# Side-chain replacements in a minibinder against electron transfer flavoprotein subunit beta

The site on bacterial electron transfer flavoprotein subunit beta mixes exposed hydrophobic side chains with acidic and basic ones. A binder must cover the nonpolar surface without stranding the charges beside it. The structures and binding effects described here are model predictions, and experiments might show otherwise.

Target sequence: MPMCRGLSHLQPIHNLFTSKRRLTPMKVMVCLKQVPHQDARLDVRADGSWIQEDNIKFEINSYDTYALEEALRIKDAGGADVEVVVVTIGPDRATQALRTALGMGADRAVHVNDDATEGSDALGIAKLLAAVAADESPDVIFCGFMAEDGNFAAVPQMLAELVDMPSATGALSVTQNGAMRVERELEGGAIEVVDLPRPCLVTVQSGANQVRYASLKGIMQAKKKPVDTKTAADLGVADQVGAAHAKVTVNKVYVPPKSDTAEIIEGGTDEIVGQLIGKIRELGLL

The starting binder had 92 residues, with a sheet and a helix facing the target: MRKEYIVRQVFESPSGKRVKVVSDVILEEREGGLLFQQSVYYYDENGKLLDAYEVKGEFDLLKREGSPEEEIREYLQEVMETVEKRAKELLQ

Modelled complex:
């Protein structure tokens, strides 16, 4: 009968220290884009005397929400061993997307907010994100598979090249266990399973998961989470981005017409709640 | 089915400072459930955006335990009270 001769000498120190704890958390970077809401004609239909700025409603690109959810699932499983950093490029309005992402559970944000970035093409955007990634040194970068407005769909692939990361596109499932295991759908419906070394970049397909909602408490507490605001100069790429350096020019963006005019509700808090409940009842939903 | 409502509110401090709040409220029926989505925008008197965020709630209308209406009312009350609290913070 073989006996574990060394076991009688050994403290149980292996069990205590076999956790493979990282000196720093695993860092997951999520790229977020705001896009015009498909019903974003709010300012056309609102009473103008109340709102003087452009009120076009913007939302997180729906593909990016699936990417964010995958990152948050890794964080749920890893707890304090995982840090989720969300990154967006845009003016002050882009804060809305960051606030939502932080409220969903992201730990901090990087906001590239610089007039110099206005009018950047996909390569310019990819260079900004690559510079952020260089500062952050993420173990994995998640992006959405496409953008709903059709612009900048090439950004994730350009980013992967710029940061020299292996990548997988169109992920339906992502499992972290040492390597990143990605299941992706190919043309024709076949499923490919790949294992990516870290660091890597993964684009997440629509429907890969059920996207969570930020709670009201989470949205309010998101203001306390760190947001690091960067300029193109801070990132060292000021001479490579913006409209002056764009190789592709967007000539027109428009929002398709909606069929209905929104009803206006006013009143105090209790009155508004009552009216909204009444509207739900009128629709036959209660 | 999808319906959109615009909620407009004005909050005023004792000194007469104002915050205007516009909420885009979307109600959407999904597979026996109700999705409530509210995009909230806070403006100063000059129309400058002070704060904005989006909140969503989803409710099971086919649930036999509890009251879906009561749950939705409690949620909406919490949302609107949060809006009022935030507006008052911005008035300071």
């Amino acid at each position: 009968m073989p006996m574990c001769r060394g076991l009688s000498h050994l403290q149980p120190i292996h069990n205590l220290f076999t956790s493979k704890r990282r000196l720093t958390p695993m860092k997951v970077m999520v790229c977020l884009k705001q896009v015009p809401h498909q019903d974003a004609r709010l300012d056309v239909r609102a009473d103008g005397s109340w709102i003087q700025e452009d009120n076009i409603k913007f939302e997180i690109n729906s593909y990016d929400t699936y990417a964010l959810e995958e990152a948050l699932r890794i964080k749920d499983a890893g707890g304090a061993d995982v840090e989720v950093v969300v990154v967006t490029i845009g003016p002050d309005r882009a804060t809305q997307a960051l606030r939502t992402a932080l409220g969903m559970g992201a730990d901090r944000a990087v906001h590239v907010n610089d007039d110099a970035t206005e009018g950047s093409d996909a390569l310019g955007i990819a260079k900004l994100l690559a510079a952020v990634a260089a500062d952050e040194s993420p173990d994995v970068i998640f992006c959405g598979f496409m953008a709903e407005d059709g612009n900048f769909a090439a950004v994730p692939q350009m980013l992967a090249e710029l940061v020299d990361m292996p990548s997988a596109t169109g992920a339906l499932s992502v499992t972290q266990n040492g390597a990143m295991r990605v299941e992706r759908e190919l043309e024709g419906g076949a499923i490919e399973v790949v294992d990516l070394p870290r660091p890597c970049l993964v684009t997440v397909q629509s429907g890969a998961n059920q996207v969570r909602y930020a709670s009201l408490k989470g949205i309010m507490q998101a203001k306390k989470k760190p947001v690091d605001t960067k300029t193109a100069a801070d990132l060292g790429v000021a001479d490579q981005v913006g409209a002056a350096h764009a190789k592709v020019t967007v000539n027109k963006v428009y929002v398709p017409p909606k069929s209905d005019t929104a009803e206006i509700i006013e009143g105090g808090t209790d009155e508004i709640v009552g009216q909204l409940i009444g509207k739900i009842r009128e629709l036959g939903l209660l | 089915m999808r319906k959109e409502y615009i909620v407009r509110q004005v909050f005023e401090s004792p000194s007469g400072k104002r915050v205007k709040v516009v909420s885009d409220v979307i109600l959407e029926e999904r597979e026996g459930g109700l999705l409530f989505q509210q995009s909230v925008y806070y403006y100063d008197e000059n129309g400058k955006l002070l704060d904005a965020y989006e909140v969503k709630g989803e409710f099971d209308l086919l649930k036999r335990e509890g009251s879906p209406e009561e749950e939705i009312r409690e949620y909406l009350q919490e949302v609107m009270e949060t809006v009022e609290k935030r507006a008052k913070e911005l008035l300071q």

Each design was compared with the parent sequence, meaning the best one up to that point.

## 1. Q9→I

Binder Q9, in the first strand, lay against target I272. With Q9→I, predicted binding was flat, and the parent sequence was kept. Isoleucine preserved that contact, but the binder's helix lost hydrogen bonds to target T269 and D270. The more hydrophobic side chain apparently brought no net benefit.

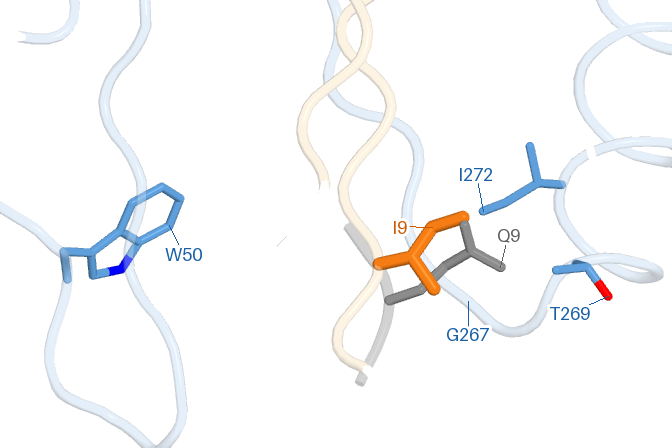
Q9→I near target W50, T269 and I272, with the old side chain gray, the new one orange and target residues blue. Each close-up shows one of several predicted models, with close polar atoms joined by dashes; the text goes by what most predictions agree on, which may be fewer bonds.

## 2. E4→P and K85→A

Binder E4, in the first strand, formed a salt bridge with target K258 and touched A262, while helical K85 had no lasting target contact. Together, the replacements were a predicted improvement and were carried forward. Proline kept the A262 contact without the salt bridge, and A85 stayed clear of the target. Proline may have stiffened the strand, but neither replacement was tested alone.

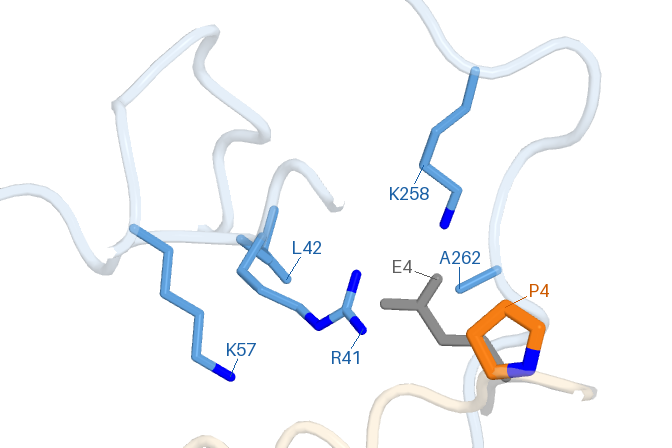
E4→P with target R41, K258 and A262.

## 3. Y41→F

Binder Y41, in the third strand, hydrogen-bonded to target Q96. The Y41→F variant looked neither better nor worse in the model and was not retained. Lacking the hydroxyl, the ring lost that bond and rested against target K57, suggesting that the bond was dispensable or that new packing offset its loss.

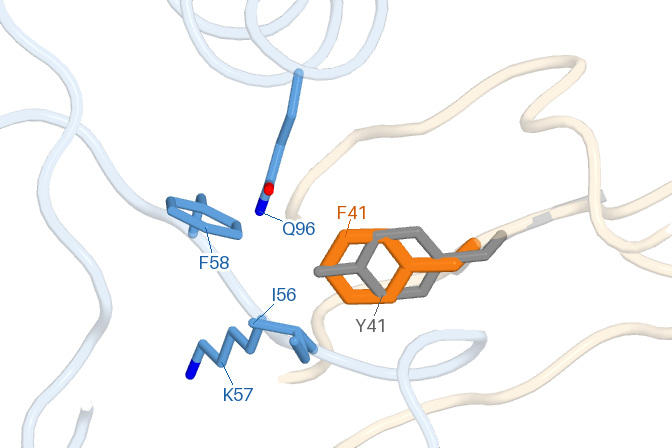
Y41→F with target K57, F58 and Q96.

## 4. V7→E and A52→M

Binder V7, in the first strand, contacted target I272, and A52, in the fourth, contacted Q96. The double variant was predicted to bind far more loosely and was discarded. No reliable bound arrangement emerged. A carboxylate against isoleucine or a bulky methionine in alanine's space could each have been responsible.

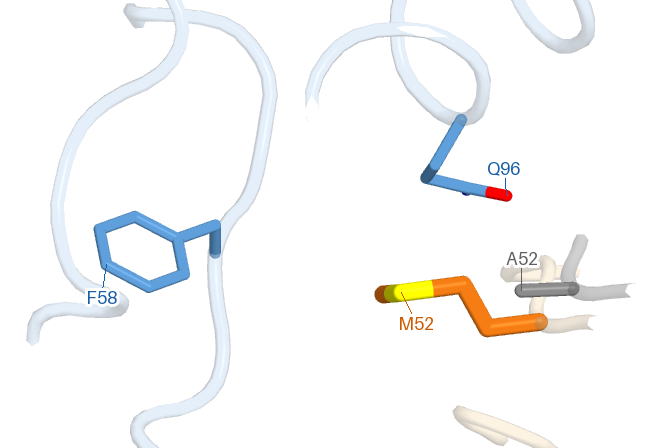
A52→M with target F58 and Q96.

## 5. D24→Q and G47→R

Binder D24, in the second strand, formed a salt bridge with target K57, whereas loop residue G47 had no persistent contact. The variant was expected to bind less strongly than the parent sequence, which was kept. Its placement on the target was uncertain, so contacts could not explain the decline. Glutamine's extra length or the loss of a flexible glycine may have contributed.

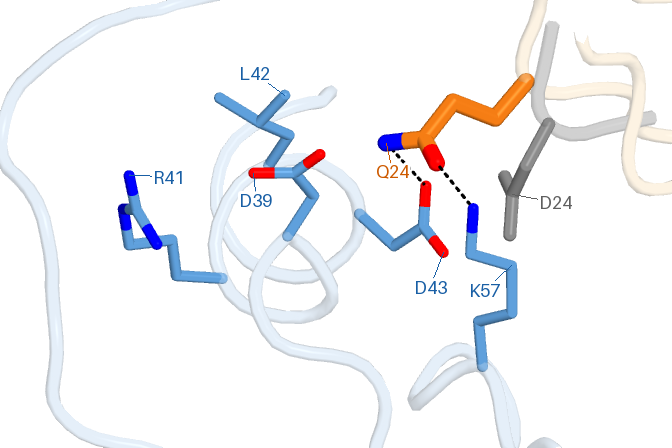
D24→Q with target R41, L42 and K57.

## 6. L34→D and Y53→F

Binder L34, in the third strand, met target I280, and Y53, in the fourth, met I219 and M220. Predicted binding fell sharply, and the pair was dropped. The model could not place the binder with confidence. Aspartate at a hydrophobic contact seemed the harsher change, although a role for the missing tyrosine hydroxyl could not be excluded.

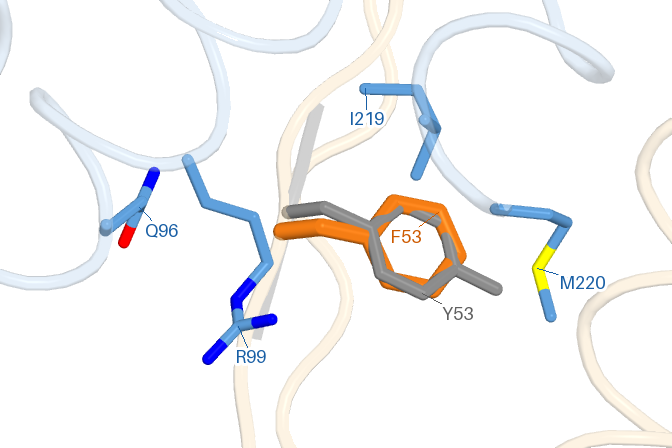
Y53→F with target R99, I219 and M220.

## 7. L49→F and E81→D

Binder L49, in a loop, touched target D92, while helical E81 only grazed T269. Introduced together, the replacements improved computed binding and entered the parent sequence. Phenylalanine spread across target D92, R93 and T95, whereas D81 sat near the like-charged D270. The ring's broader coverage was the more plausible benefit, though it was never isolated.

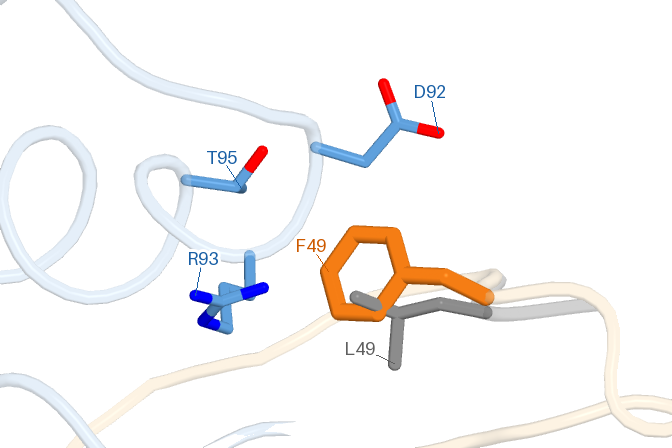
L49→F with target D92, R93 and T95.

## 8. M80→E

Binder M80, in the helix, lay against target I272 and V273. The modelled M80→E variant looked as good a binder as the parent sequence, which remained in place. Glutamate kept both contacts, perhaps because its methylene groups covered the patch while its charge reached solvent.

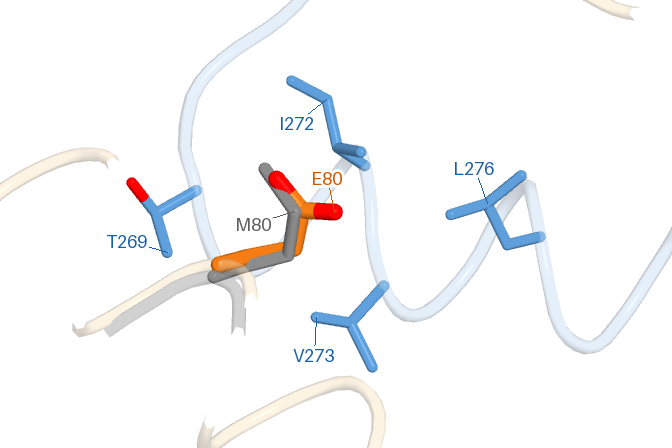
M80→E with target I272, V273 and L276.

## 9. D24→N

Binder D24 had paired with target K57 from the second strand. D24→N was predicted to bind far more tightly and was carried forward. Asparagine gave up the salt bridge, hydrogen-bonded to target H37 and nestled against L42 and I56. Binder R2 and R8 also gained salt bridges to target E59 and E53, while F49 lost contact with R93. A short, neutral amide probably suited these partly hydrophobic surroundings better than a carboxylate, which is costly to bury.

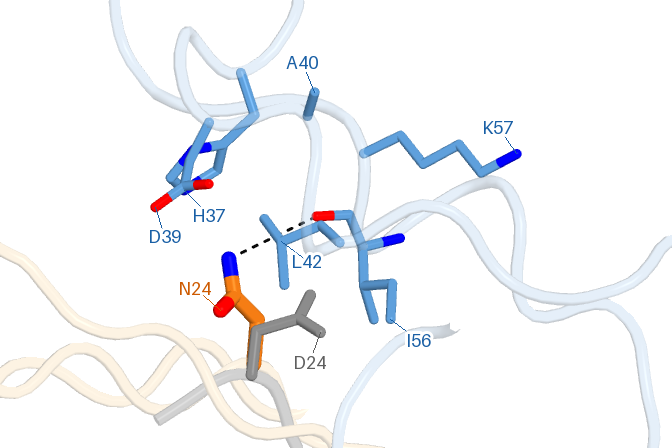
D24→N with target H37, L42, I56 and K57.

## 10. Y53→R

Binder Y53 covered target R99, I219 and M220 from the fourth strand. The variant was computed to bind much less strongly and was rejected. The binder shifted, leaving arginine only brushing target E148 and D149. Arginine probably replaced the ring poorly against the nonpolar residues and may have been repelled by R99.

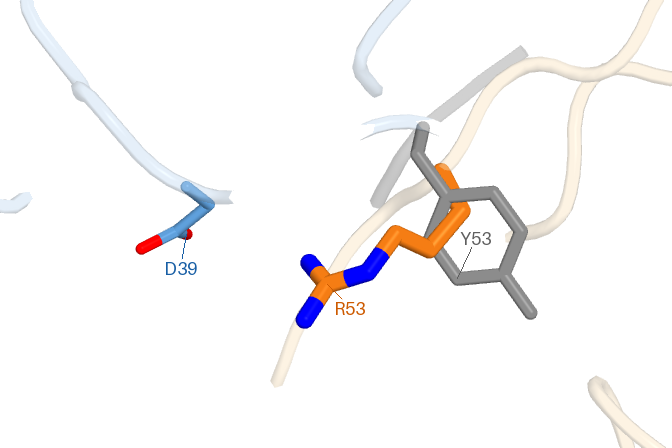
Y53→R with target D39, the parent binder being superimposed on the variant's pose.

## 11. M80→Q

Binder M80 still contacted target I272 and V273. With M80→Q, predicted binding was unchanged, as was the parent sequence. Glutamine preserved both contacts, as glutamate had, suggesting that this position did not need methionine's hydrophobicity.

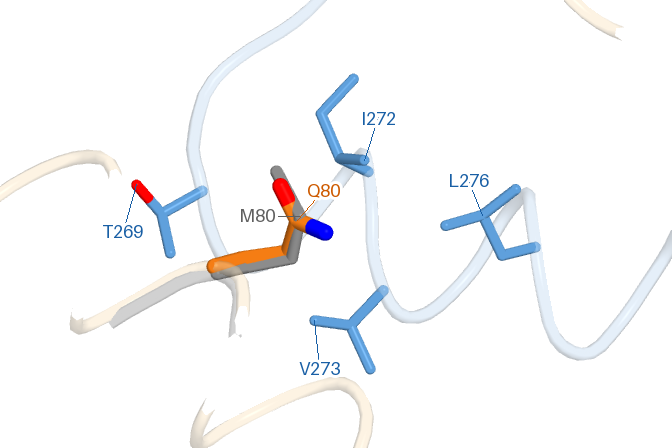
M80→Q with target I272, V273 and L276.

## 12. G57→F and M80→G

Binder G57, in the fourth strand, made marginal contact with target Y213, and M80 rested on I272 and V273. The pair was a predicted setback and was not kept. F57 still scarcely reached Y213, while G80 lost both hydrophobic contacts and merely skimmed T269. Glycine may have left a gap or loosened the helix, but phenylalanine could also have contributed.

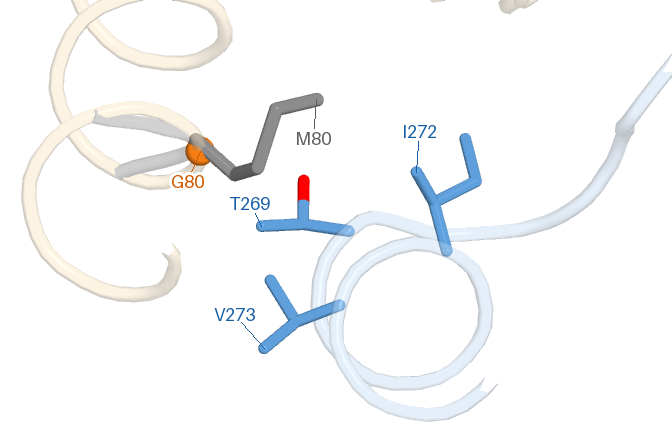
M80→G with target T269, I272 and V273.

## 13. Y43→I

Binder Y43, in the third strand, touched target I51 and hydrogen-bonded to N55. The Y43→I variant looked like a far worse binder in the model and was discarded. The binder moved, and isoleucine made only glancing contact with target L123 and L162. The shorter, branched side chain presumably lacked the reach and hydroxyl needed at the original site.

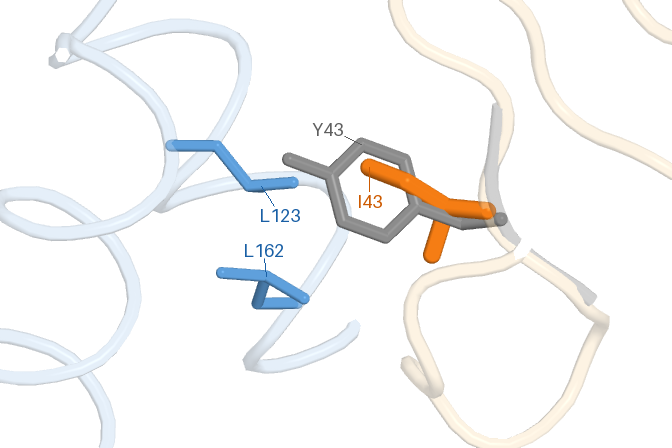
Y43→I with target L123 and L162, the parent binder being superimposed on the variant's pose.

## 14. R8→K and A85→E

Binder R8, in the first strand, formed a salt bridge with target E53, touched W50, I264 and E266, and made a backbone hydrogen bond with I265. Helical A85 had no stable contact. The variant was predicted to bind more loosely and was dropped. Lysine lost E53 and W50 but kept the rest, and E85 remained off the target. Arginine's flat guanidinium probably served both lost partners better, although A85→E confounded the comparison.

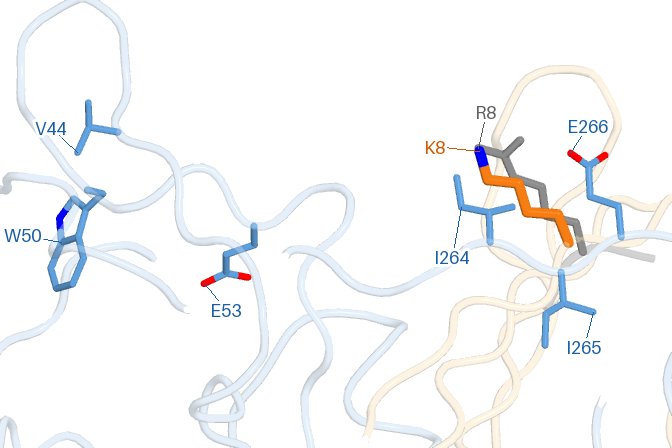
R8→K with target W50, E53, I264 and E266.

## 15. V7→S and L76→M

Binder V7 contacted target I272, and helical L76 contacted V273 and I277. The variant was expected to bind far less strongly and was rejected. Both new side chains kept those partners, and methionine added target L276, so the local contacts did not explain the decline. Both designs that made position 7 polar fared badly, hinting at a need for hydrophobicity, but each carried a second replacement.

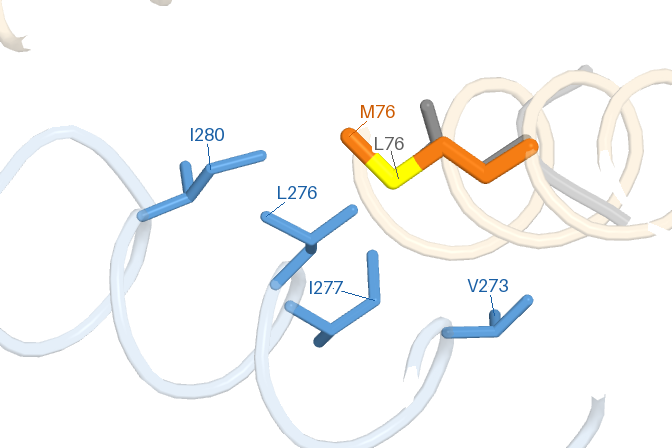
L76→M with target V273, L276 and I277.

## What the target favors

The best design came from step 9 and combined E4→P, D24→N, L49→F, E81→D and K85→A. It was predicted to bind far better than the starting binder, with a confidently modelled interface.

Final sequence: MRKPYIVRQVFESPSGKRVKVVSNVILEEREGGLLFQQSVYYYDENGKFLDAYEVKGEFDLLKREGSPEEEIREYLQEVMDTVEARAKELLQ

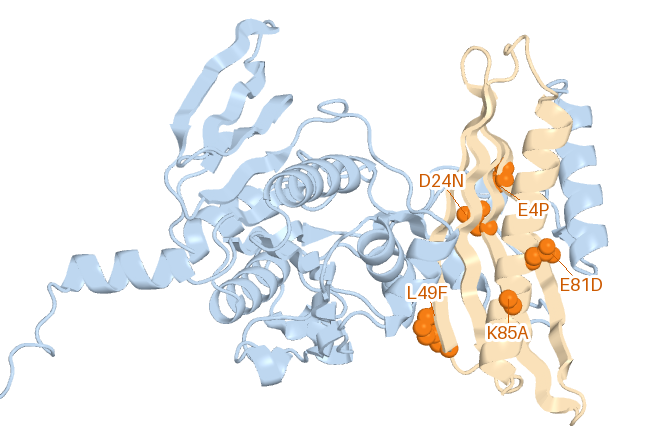
The whole final complex, with the target pale blue, the binder pale orange and side chains that differ from the start as orange spheres.

The predictions favored a first binder strand that paired with the backbone of target E263 and I265. The clearest side-chain preferences were neutral asparagine at binder position 24, beside target H37, L42 and I56, and tyrosines at 43, against I51 and N55, and at 53, against R99, I219 and M220. Paired replacements more tentatively supported proline at binder position 4, arginine at 8, phenylalanine at 49, and nonpolar residues at 7 and 34 facing target I272 and I280.

Binder position 9 tolerated isoleucine, 41 tolerated phenylalanine, and 80 accepted long polar side chains. The predictions argued against aspartate at 24, isoleucine at 43 and arginine at 53, and less certainly against polar residues at 7 or 34 and glycine at 80.